Designing a minibinder for a Flavobacterium RelE/ParE family toxin

The surface this binder covers is mostly helical, a mix of hydrophobic and acidic side chains with a strand along one edge. It belongs to a RelE/ParE family toxin from a Flavobacterium type II toxin-antitoxin system.

Target sequence: MDVFWSGNAQVNYLEVIEQIFEKWNLDIVLRFENQVKELIEKISQYNYICPSSKIVNLHRCIINEHTSLIYKLDGNIINVIDIIFNQSNHKF

Starting binder, 87 residues long: DIDFDEKEFNEMLSKIEKRNPKVYAKLTRIFSKIFSKVSSAASDDDDDDDDDDDDDDDTSRRRLIEEAAFMLPLMLLFLIRYNPNRQ

Predicted complex (target, then binder):
């Protein structure tokens, strides 16, 4: 399956990376990057592995205890819509 | 001996700047913060590094600083390269 990142998802992914680096360190950042990579690989194998979000046709996957990935399936494409903090005031 | 190609990395950054200036701005800011913090840690040992009089570990320490500074942006650029068609 092909994976596409929205512009918003790219910006927010980098924002999460920046916050992790400011609060913790580079090792935690590298761990987070690997968690996201592994999660996307799992979604490619099991397209509906994560439950639906509050928004129809969007799925929310827990990356770790702090963050989640939001995706949508469009045919043979995984669209990464957003990266969010679990305890933020988000719409997903 | 390392797979990292600085010329290819800089070309990739230039393409990102043209396609998505907002992503480029955040990426370069993050890189600057990581590099600055890693460089400050190495600075604590500058008295030993000044003349290469010390036969051990100077090269390893400098390589570690450079590798840490490039690893995060390389991972981020790999994710962006995987999705070059969309903005």
């Amino acid at each position: 399956m092909d994976v596409f990142w929205s512009g918003n998802a790219q910006v927010n992914y980098l924002e999460v990376i920046e916050q992790i680096f400011e609060k913790w360190n580079l090792d935690i950042v590298l761990r987070f990057e690997n968690q996201v990579k592994e999660l996307i690989e799992k979604i490619s194998q099991y397209n509906y592995i994560c439950p639906s979000s509050k928004i129809v046709n969007l799925h929310r996957c827990i990356i770790n205890e702090h963050t989640s990935l939001i995706y949508k399936l469009d045919g043979n494409i995984i669209n990464v819509i957003d990266i969010i903090f679990n305890q933020s005031n988000h719409k997903f | 001996d390392i797979d990292f190609d600085e010329k290819e990395f800089n070309e990739m950054l230039s393409k990102i700047e043209k396609r998505n200036p907002k992503v480029y701005a955040k990426l370069t800011r993050i890189f600057s913060k990581i590099f600055s913090k890693v460089s400050s840690a190495a600075s604590d040992d500058d008295d030993d590094d000044d003349d290469d009089d010390d036969d051990d570990d100077d090269t390893s320490r400098r390589r570690l600083i450079e590798e840490a500074a490039f690893m995060l942006p390389l991972m981020l650029l790999f994710l962006i390269r995987y999705n070059p068609n969309r903005q």

At the start, the binder's helix 2 lies along the target from Q10 to L26, while helix 3 and the loop after it reach the target's E33, V3 and F4. Each trial makes one or two replacements in the parent, the best design so far. All structures and binding effects here are computed predictions, not measurements.

1. Problem: Is it correct to say that S to K at position 43 outperforms the parent? Solution: No; predicted performance is on par. This binder loop position has no stable contact with the target as either serine or lysine. The binder shifts and its Y82 leaves the target's V3, and the starting design remains the parent.

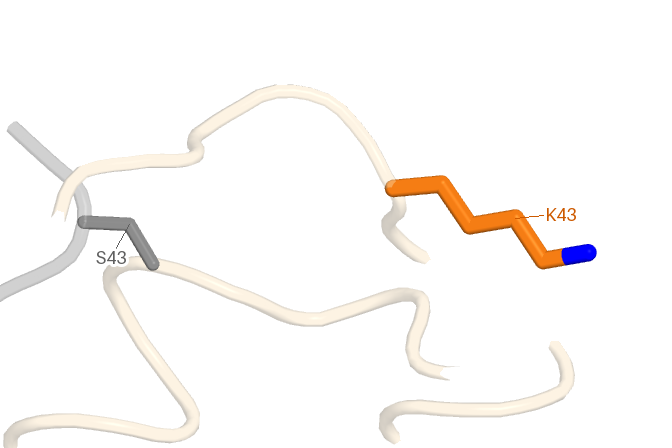
S to K at position 43, with the old binder laid onto the new pose and no target residue near enough to draw; close-ups show old side chains gray, new ones orange and target residues blue. Only one of the repeated predictions is pictured each time, with dashes for its possible hydrogen bonds; the text goes by what most predictions agree on, which may be fewer bonds.

2. Problem: Would R to K at position 29, with K to A at position 37, compromise the binder's hold? Solution: Unlikely; the predicted hold stays about the same. On helix 2, lysine preserves position 29's salt bridge to the target's E18, and alanine at 37 still rests against the target's F21. These surviving contacts may explain the tie, although binder K26 and K33 lose some packing. Neither replacement is kept.

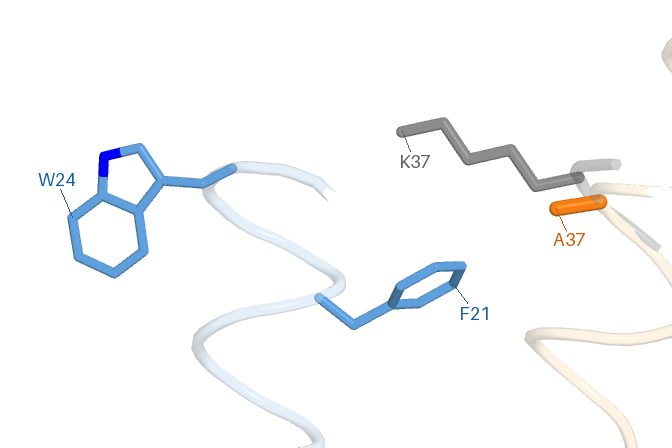
K to A at position 37, beside target F21 and W24.

3. Problem: Is I to K at position 34, with L to M at position 72, a gain or a loss for binding? Solution: Seemingly a loss, by prediction. In the parent, I34 on helix 2 sits against the target's F21 and L26, while L72 on helix 3 has no lasting contact. The variant cannot be placed reliably and is dropped. A charge facing two hydrophobic residues is a plausible cause, but the replacements are not tested separately.

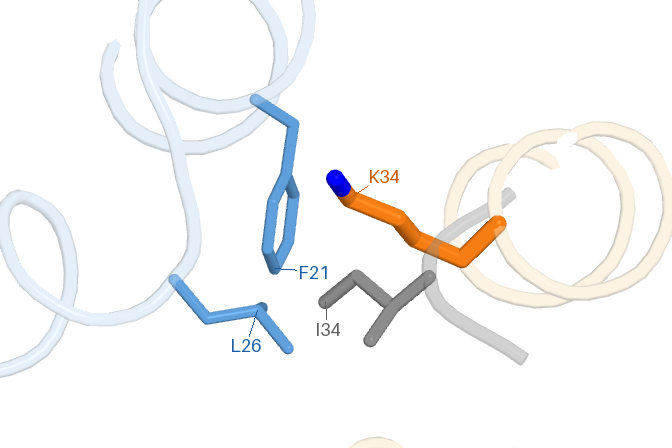
I to K at position 34, with target F21 and L26.

4. Problem: Does V to L at position 23, with L to K at position 72, outperform the parent? Solution: No; it is predicted to underperform. The parent's V23, on helix 2, nestles against target Q10 and L14. Leucine might crowd that spot, or lysine might disturb helix 3, but there is no trustworthy model of the complex to settle it. The parent stays.

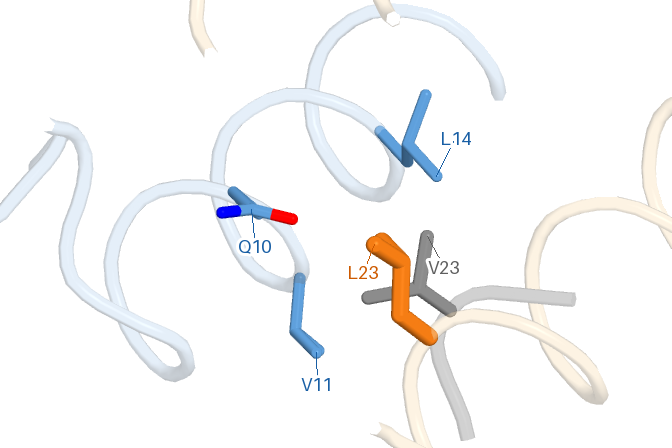
V to L at position 23, near target Q10, V11 and L14.

5. Problem: Would V to R at position 23, with N to D at position 85, weaken the hold? Solution: Yes, the prediction says it likely would. Arginine brings a long, charged chain to where a compact valine meets target Q10 and L14, while the parent's loop residue N85 has no steady partner. The variant's placement is uncertain, and it is discarded. Both larger residues tried at 23 accompany losses, hinting at limited room, though each comes with a second replacement.

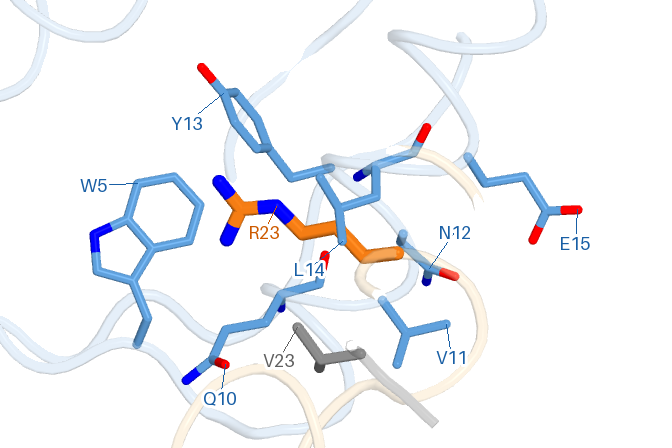
V to R at position 23, laid onto the earlier design's pose, with target residues including Q10, V11 and L14.

6. Problem: Does binding gain or lose from K to A at position 22, with A to L at position 68? Solution: Seemingly neither; the prediction is a wash. Alanine gives up most of the contact between helix 2's K22 and target V11, and position 68 on helix 3 only grazes target L26 before and after. Binder I30 also slips off target I17. The lost contacts appear dispensable, and the parent is unchanged.

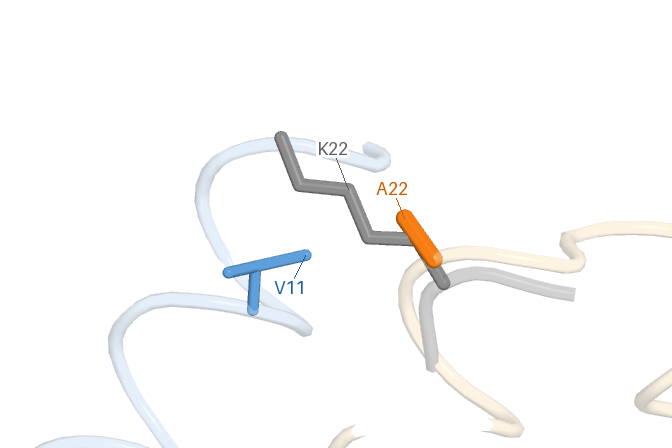
K to A at position 22, beside target V11.

7. Problem: Is it correct to say that L to N at position 74, with N to P at position 83, outperforms the parent? Solution: Yes; it is predicted to bind better and becomes the new parent. Proline keeps the loop against target F4 and gains a backbone-to-backbone hydrogen bond with target W5, while the backbones of binder L79 and Y82 now bond to target Q10. On helix 3, N74 just brushes target E33, where leucine had no stable contact. Proline's rigid ring may hold the loop in a shape that suits the target's strand, though either replacement could contribute.

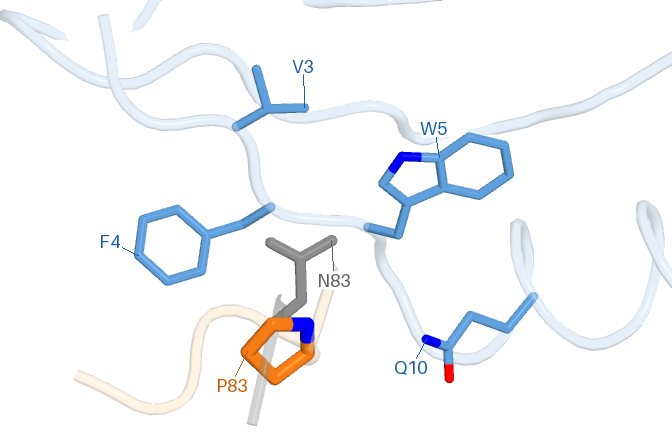
N to P at position 83, with target V3, F4, W5 and Q10.

8. Problem: Would I to V at position 30, with I to K at position 34, compromise the hold? Solution: Yes; the predicted loss is large. In the parent, these helix 2 isoleucines together cover target L14, I17, E18, F21 and L26. Shortening one and charging the other probably spoils that largely hydrophobic fit, although no dependable bound structure emerges to show it. Both are dropped.

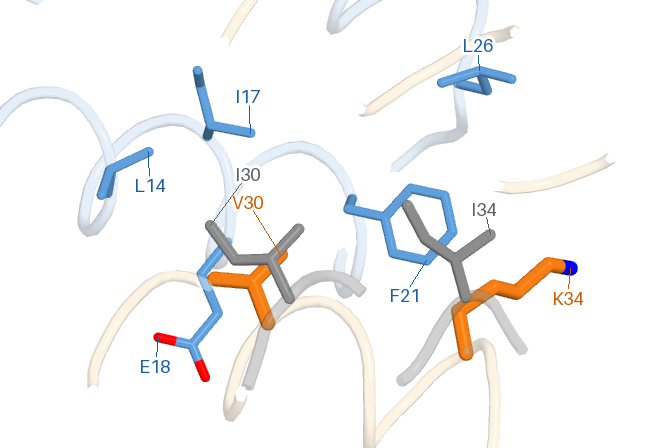
I to V at position 30 and I to K at position 34, with target L14, I17, E18, F21 and L26.

9. Problem: Is I to T at position 34, with L to A at position 79, a gain or a loss? Solution: Apparently neither, as computed. Threonine leaves target L26 and only skims F21, and alanine on helix 3 gives up nearly all of leucine's contact with target Q10 and L14. Binder K33 and K37 also lose packing. New contacts may compensate: binder N20 hydrogen-bonds to target Q10, and binder L64 and E67 meet target F21. The parent stays.

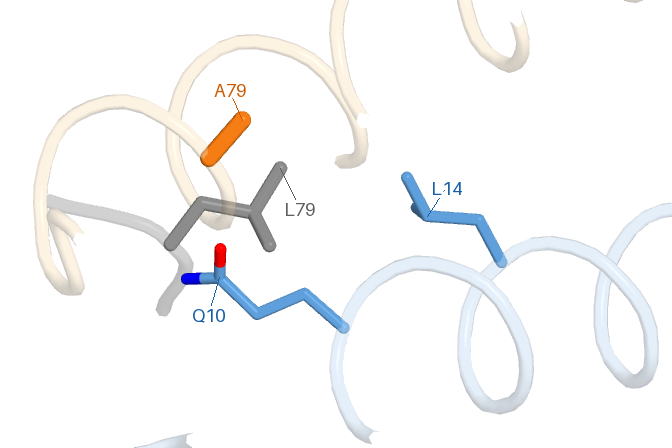
L to A at position 79, beside target Q10 and L14.

10. Problem: Does M to A at position 71 outperform the parent? Solution: It does, with better predicted binding, and it is carried forward. Methionine on helix 3 touches target V29 and L30, whereas alanine reaches only L30. Binder N74 now hydrogen-bonds to target E33, though binder L79 loses its backbone bond to target Q10. This lone replacement earns the credit, perhaps because a smaller side chain lets the helix settle more comfortably.

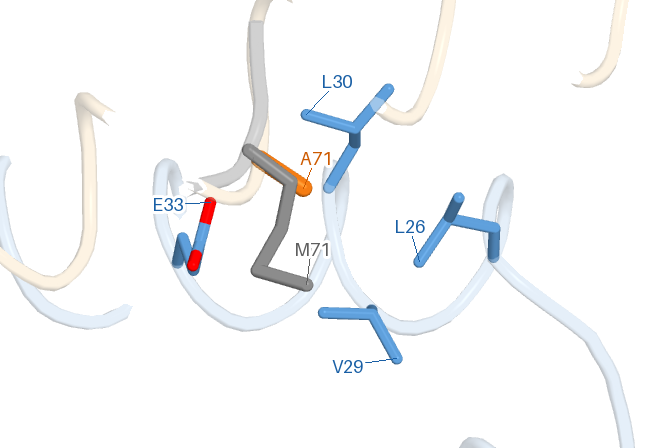
M to A at position 71, with target L26, V29, L30 and E33.

11. Problem: Would E to K at position 67, with F to V at position 78, loosen the hold? Solution: Unlikely; the modelled hold is much the same. On helix 3, lysine turns a like-charge encounter with target D27 into a salt bridge. Valine keeps phenylalanine's contacts with target W5 and Y13 but falls short of V36. A gain and a loss might cancel, or both might be small. Neither replacement is kept.

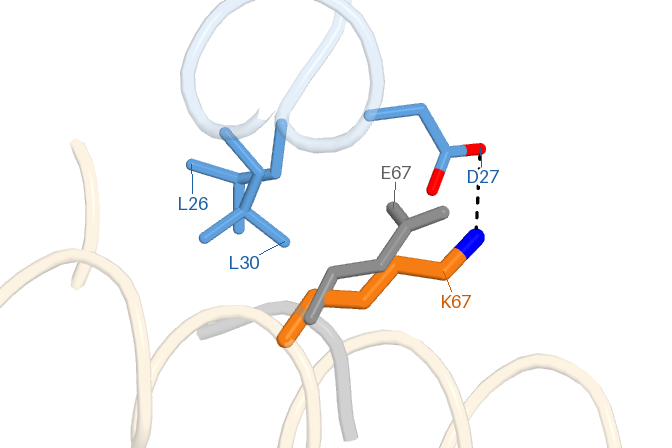
E to K at position 67, near target L26, D27 and L30.

12. Problem: Is Y to A at position 82 a gain or a loss for binding? Solution: A large predicted loss. The loop's tyrosine lies against target V3, W5 and I40, with its backbone bonded to target Q10; alanine scarcely reaches W5. Binder L64, E67 and N74 lose contacts too, and a new one between binder F78 and target K37 does not make up for it. The aromatic ring appears to anchor this end of the binder, and tyrosine stays.

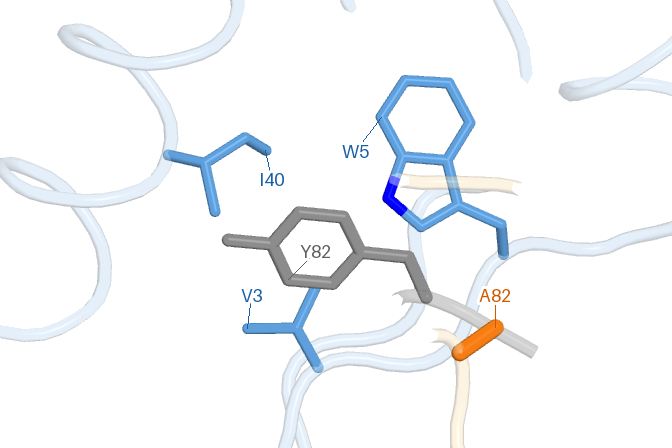
Y to A at position 82, with target V3, W5 and I40.

13. Problem: Is it correct to say that F to V at position 78, with P to W at position 83, outperforms the parent? Solution: No; it is predicted to do far worse. Position 78 loses target W5, Y13 and V36, position 83 loses its backbone bond to W5, and the hydrogen bonds from binder N74 and Y82 disappear. Since valine at 78 is tolerated in trial 11, suspicion falls on exchanging proline for bulky tryptophan, or on the combination. Both are discarded.

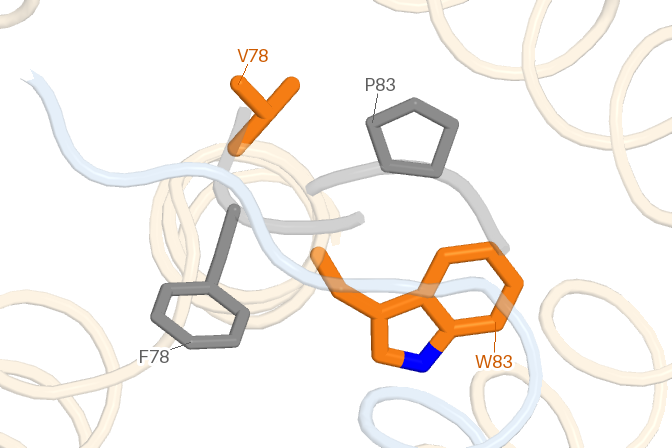
F to V at position 78 and P to W at position 83, with the old binder laid onto the new pose and no target residue close enough to draw.

14. Problem: Would R to K at position 81 compromise the hold? Solution: Unlikely; it is expected to stay about the same. This helix 3 position keeps its positive charge, and neither side chain engages the target consistently, which fits the tie. The parent keeps arginine.

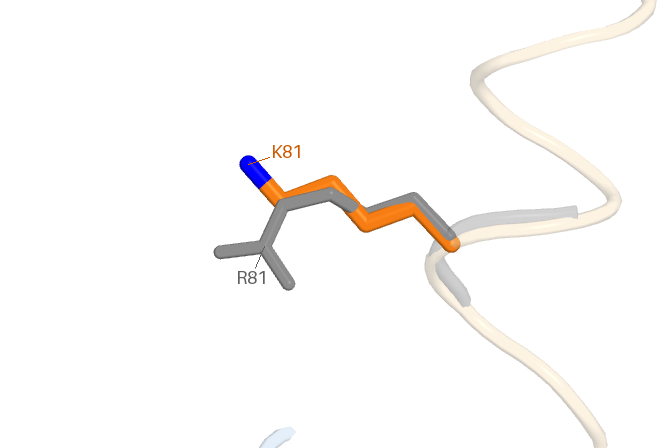
R to K at position 81, with no target residue near enough to show.

15. Problem: Does binding gain or lose from E to K at position 67, with R to K at position 81? Solution: Seemingly neither; the two designs are predicted to be about level. K67 again forms a salt bridge with target D27 and retains the contacts with target L26 and L30, while K81 stays unengaged. As the replacement at 81 is neutral alone, the salt bridge seems to offer little net benefit, possibly because pairing charges costs them some hydration. The parent stands.

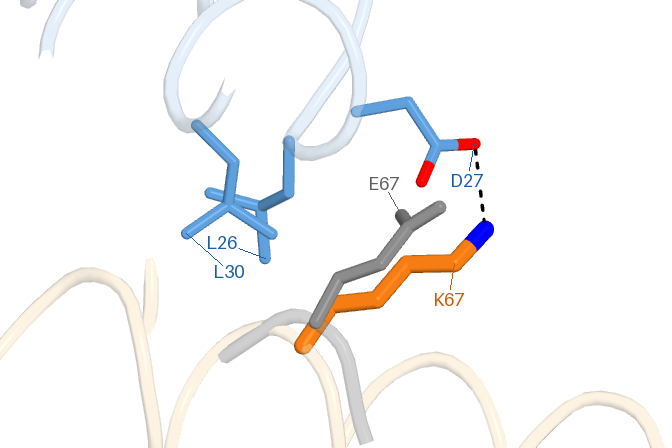
E to K at position 67, beside target L26, D27 and L30.

16. Problem: Does A to W at position 71, with Y to R at position 82, outperform the parent? Solution: No; its predicted binding is far worse. Tryptophan spreads over target I17, L26, V29, L30 and E33 and hydrogen-bonds to E33, while binder N74 loses its own bond there. Arginine keeps none of tyrosine's contacts. Losing Y82 could explain the drop, as in trial 12, though bulk at 71 may add to it. Neither is kept.

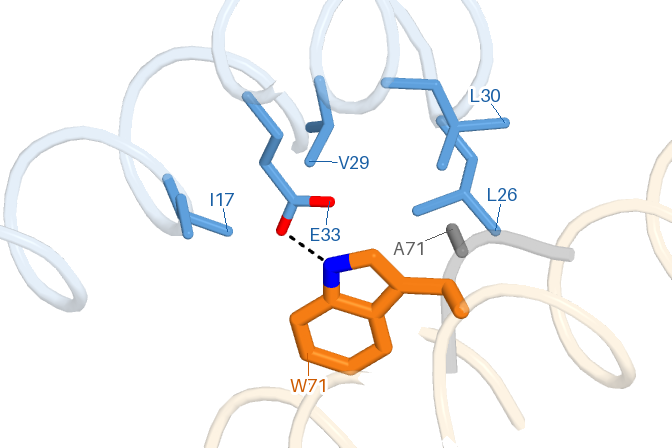
A to W at position 71, with target I17, L26, V29, L30 and E33.

17. Problem: Would E to N at position 67, with N to Y at position 85, compromise the hold? Solution: Unlikely; the hold is predicted to tighten, and both replacements are kept. Asparagine removes the negative charge beside target D27 and hydrogen-bonds to it, still resting on target L26 and L30. In the loop, N85 touches target F4 in this parent, and tyrosine extends that contact to target I77. Both changes make chemical sense, but neither is tested alone.

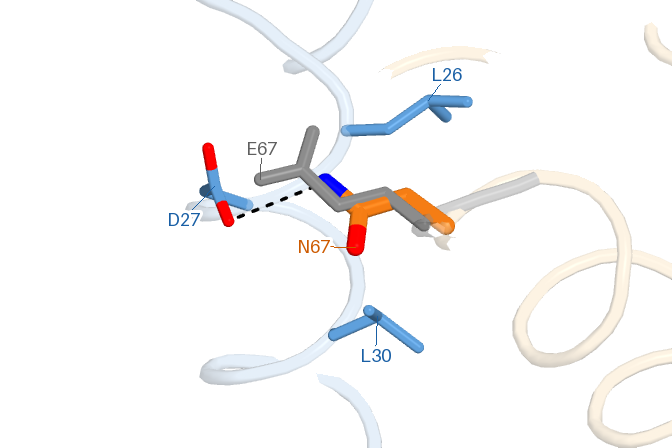
E to N at position 67, with target L26, D27 and L30.

The best design comes from trial 17 and is predicted to bind far better than the start. It carries E to N at position 67, M to A at position 71, L to N at position 74, N to P at position 83 and N to Y at position 85.

Final sequence: DIDFDEKEFNEMLSKIEKRNPKVYAKLTRIFSKIFSKVSSAASDDDDDDDDDDDDDDDTSRRRLIENAAFALPNMLLFLIRYPPYRQ

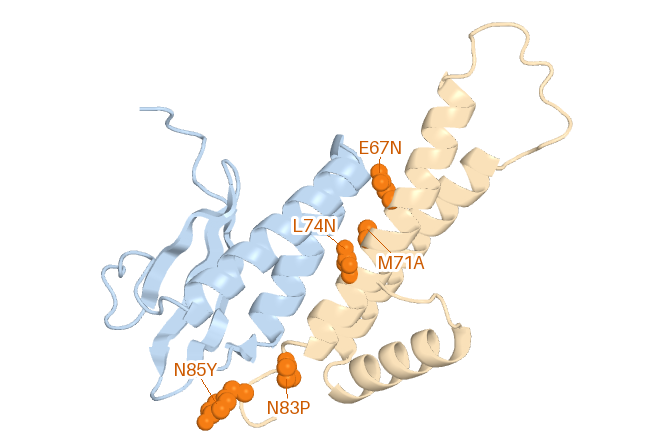
The whole final complex, with the target pale blue, the binder pale orange and side chains that differ from the start as orange spheres.

So what does this target want? Along binder helix 2, the predictions favor hydrophobic side chains at 23, 27, 30 and 34, covering the target's Q10, L14, F21 and L26. Beside them, positive residues at 26, 29 and 33 pair with the target's E15, E18 and E22. Variants with lysine at 34 or a larger residue at 23 fare worse, although always with a second replacement present.

On helix 3, the predictions favor a small alanine at 71. The best design also has neutral hydrogen-bonding residues at 67 and 74, facing the target's D27 and E33, and hydrophobic ones at 75, 78 and 79. A positive charge at 67 brings no clear advantage.

In the loop that follows, the predictions favor tyrosine at 82 against the target's V3, W5 and I40 and, on the evidence of paired replacements, proline at 83 and tyrosine at 85. The clearest thing to avoid is giving up the binder's Y82: both variants without it are predicted to bind far worse, even when contacts grow elsewhere.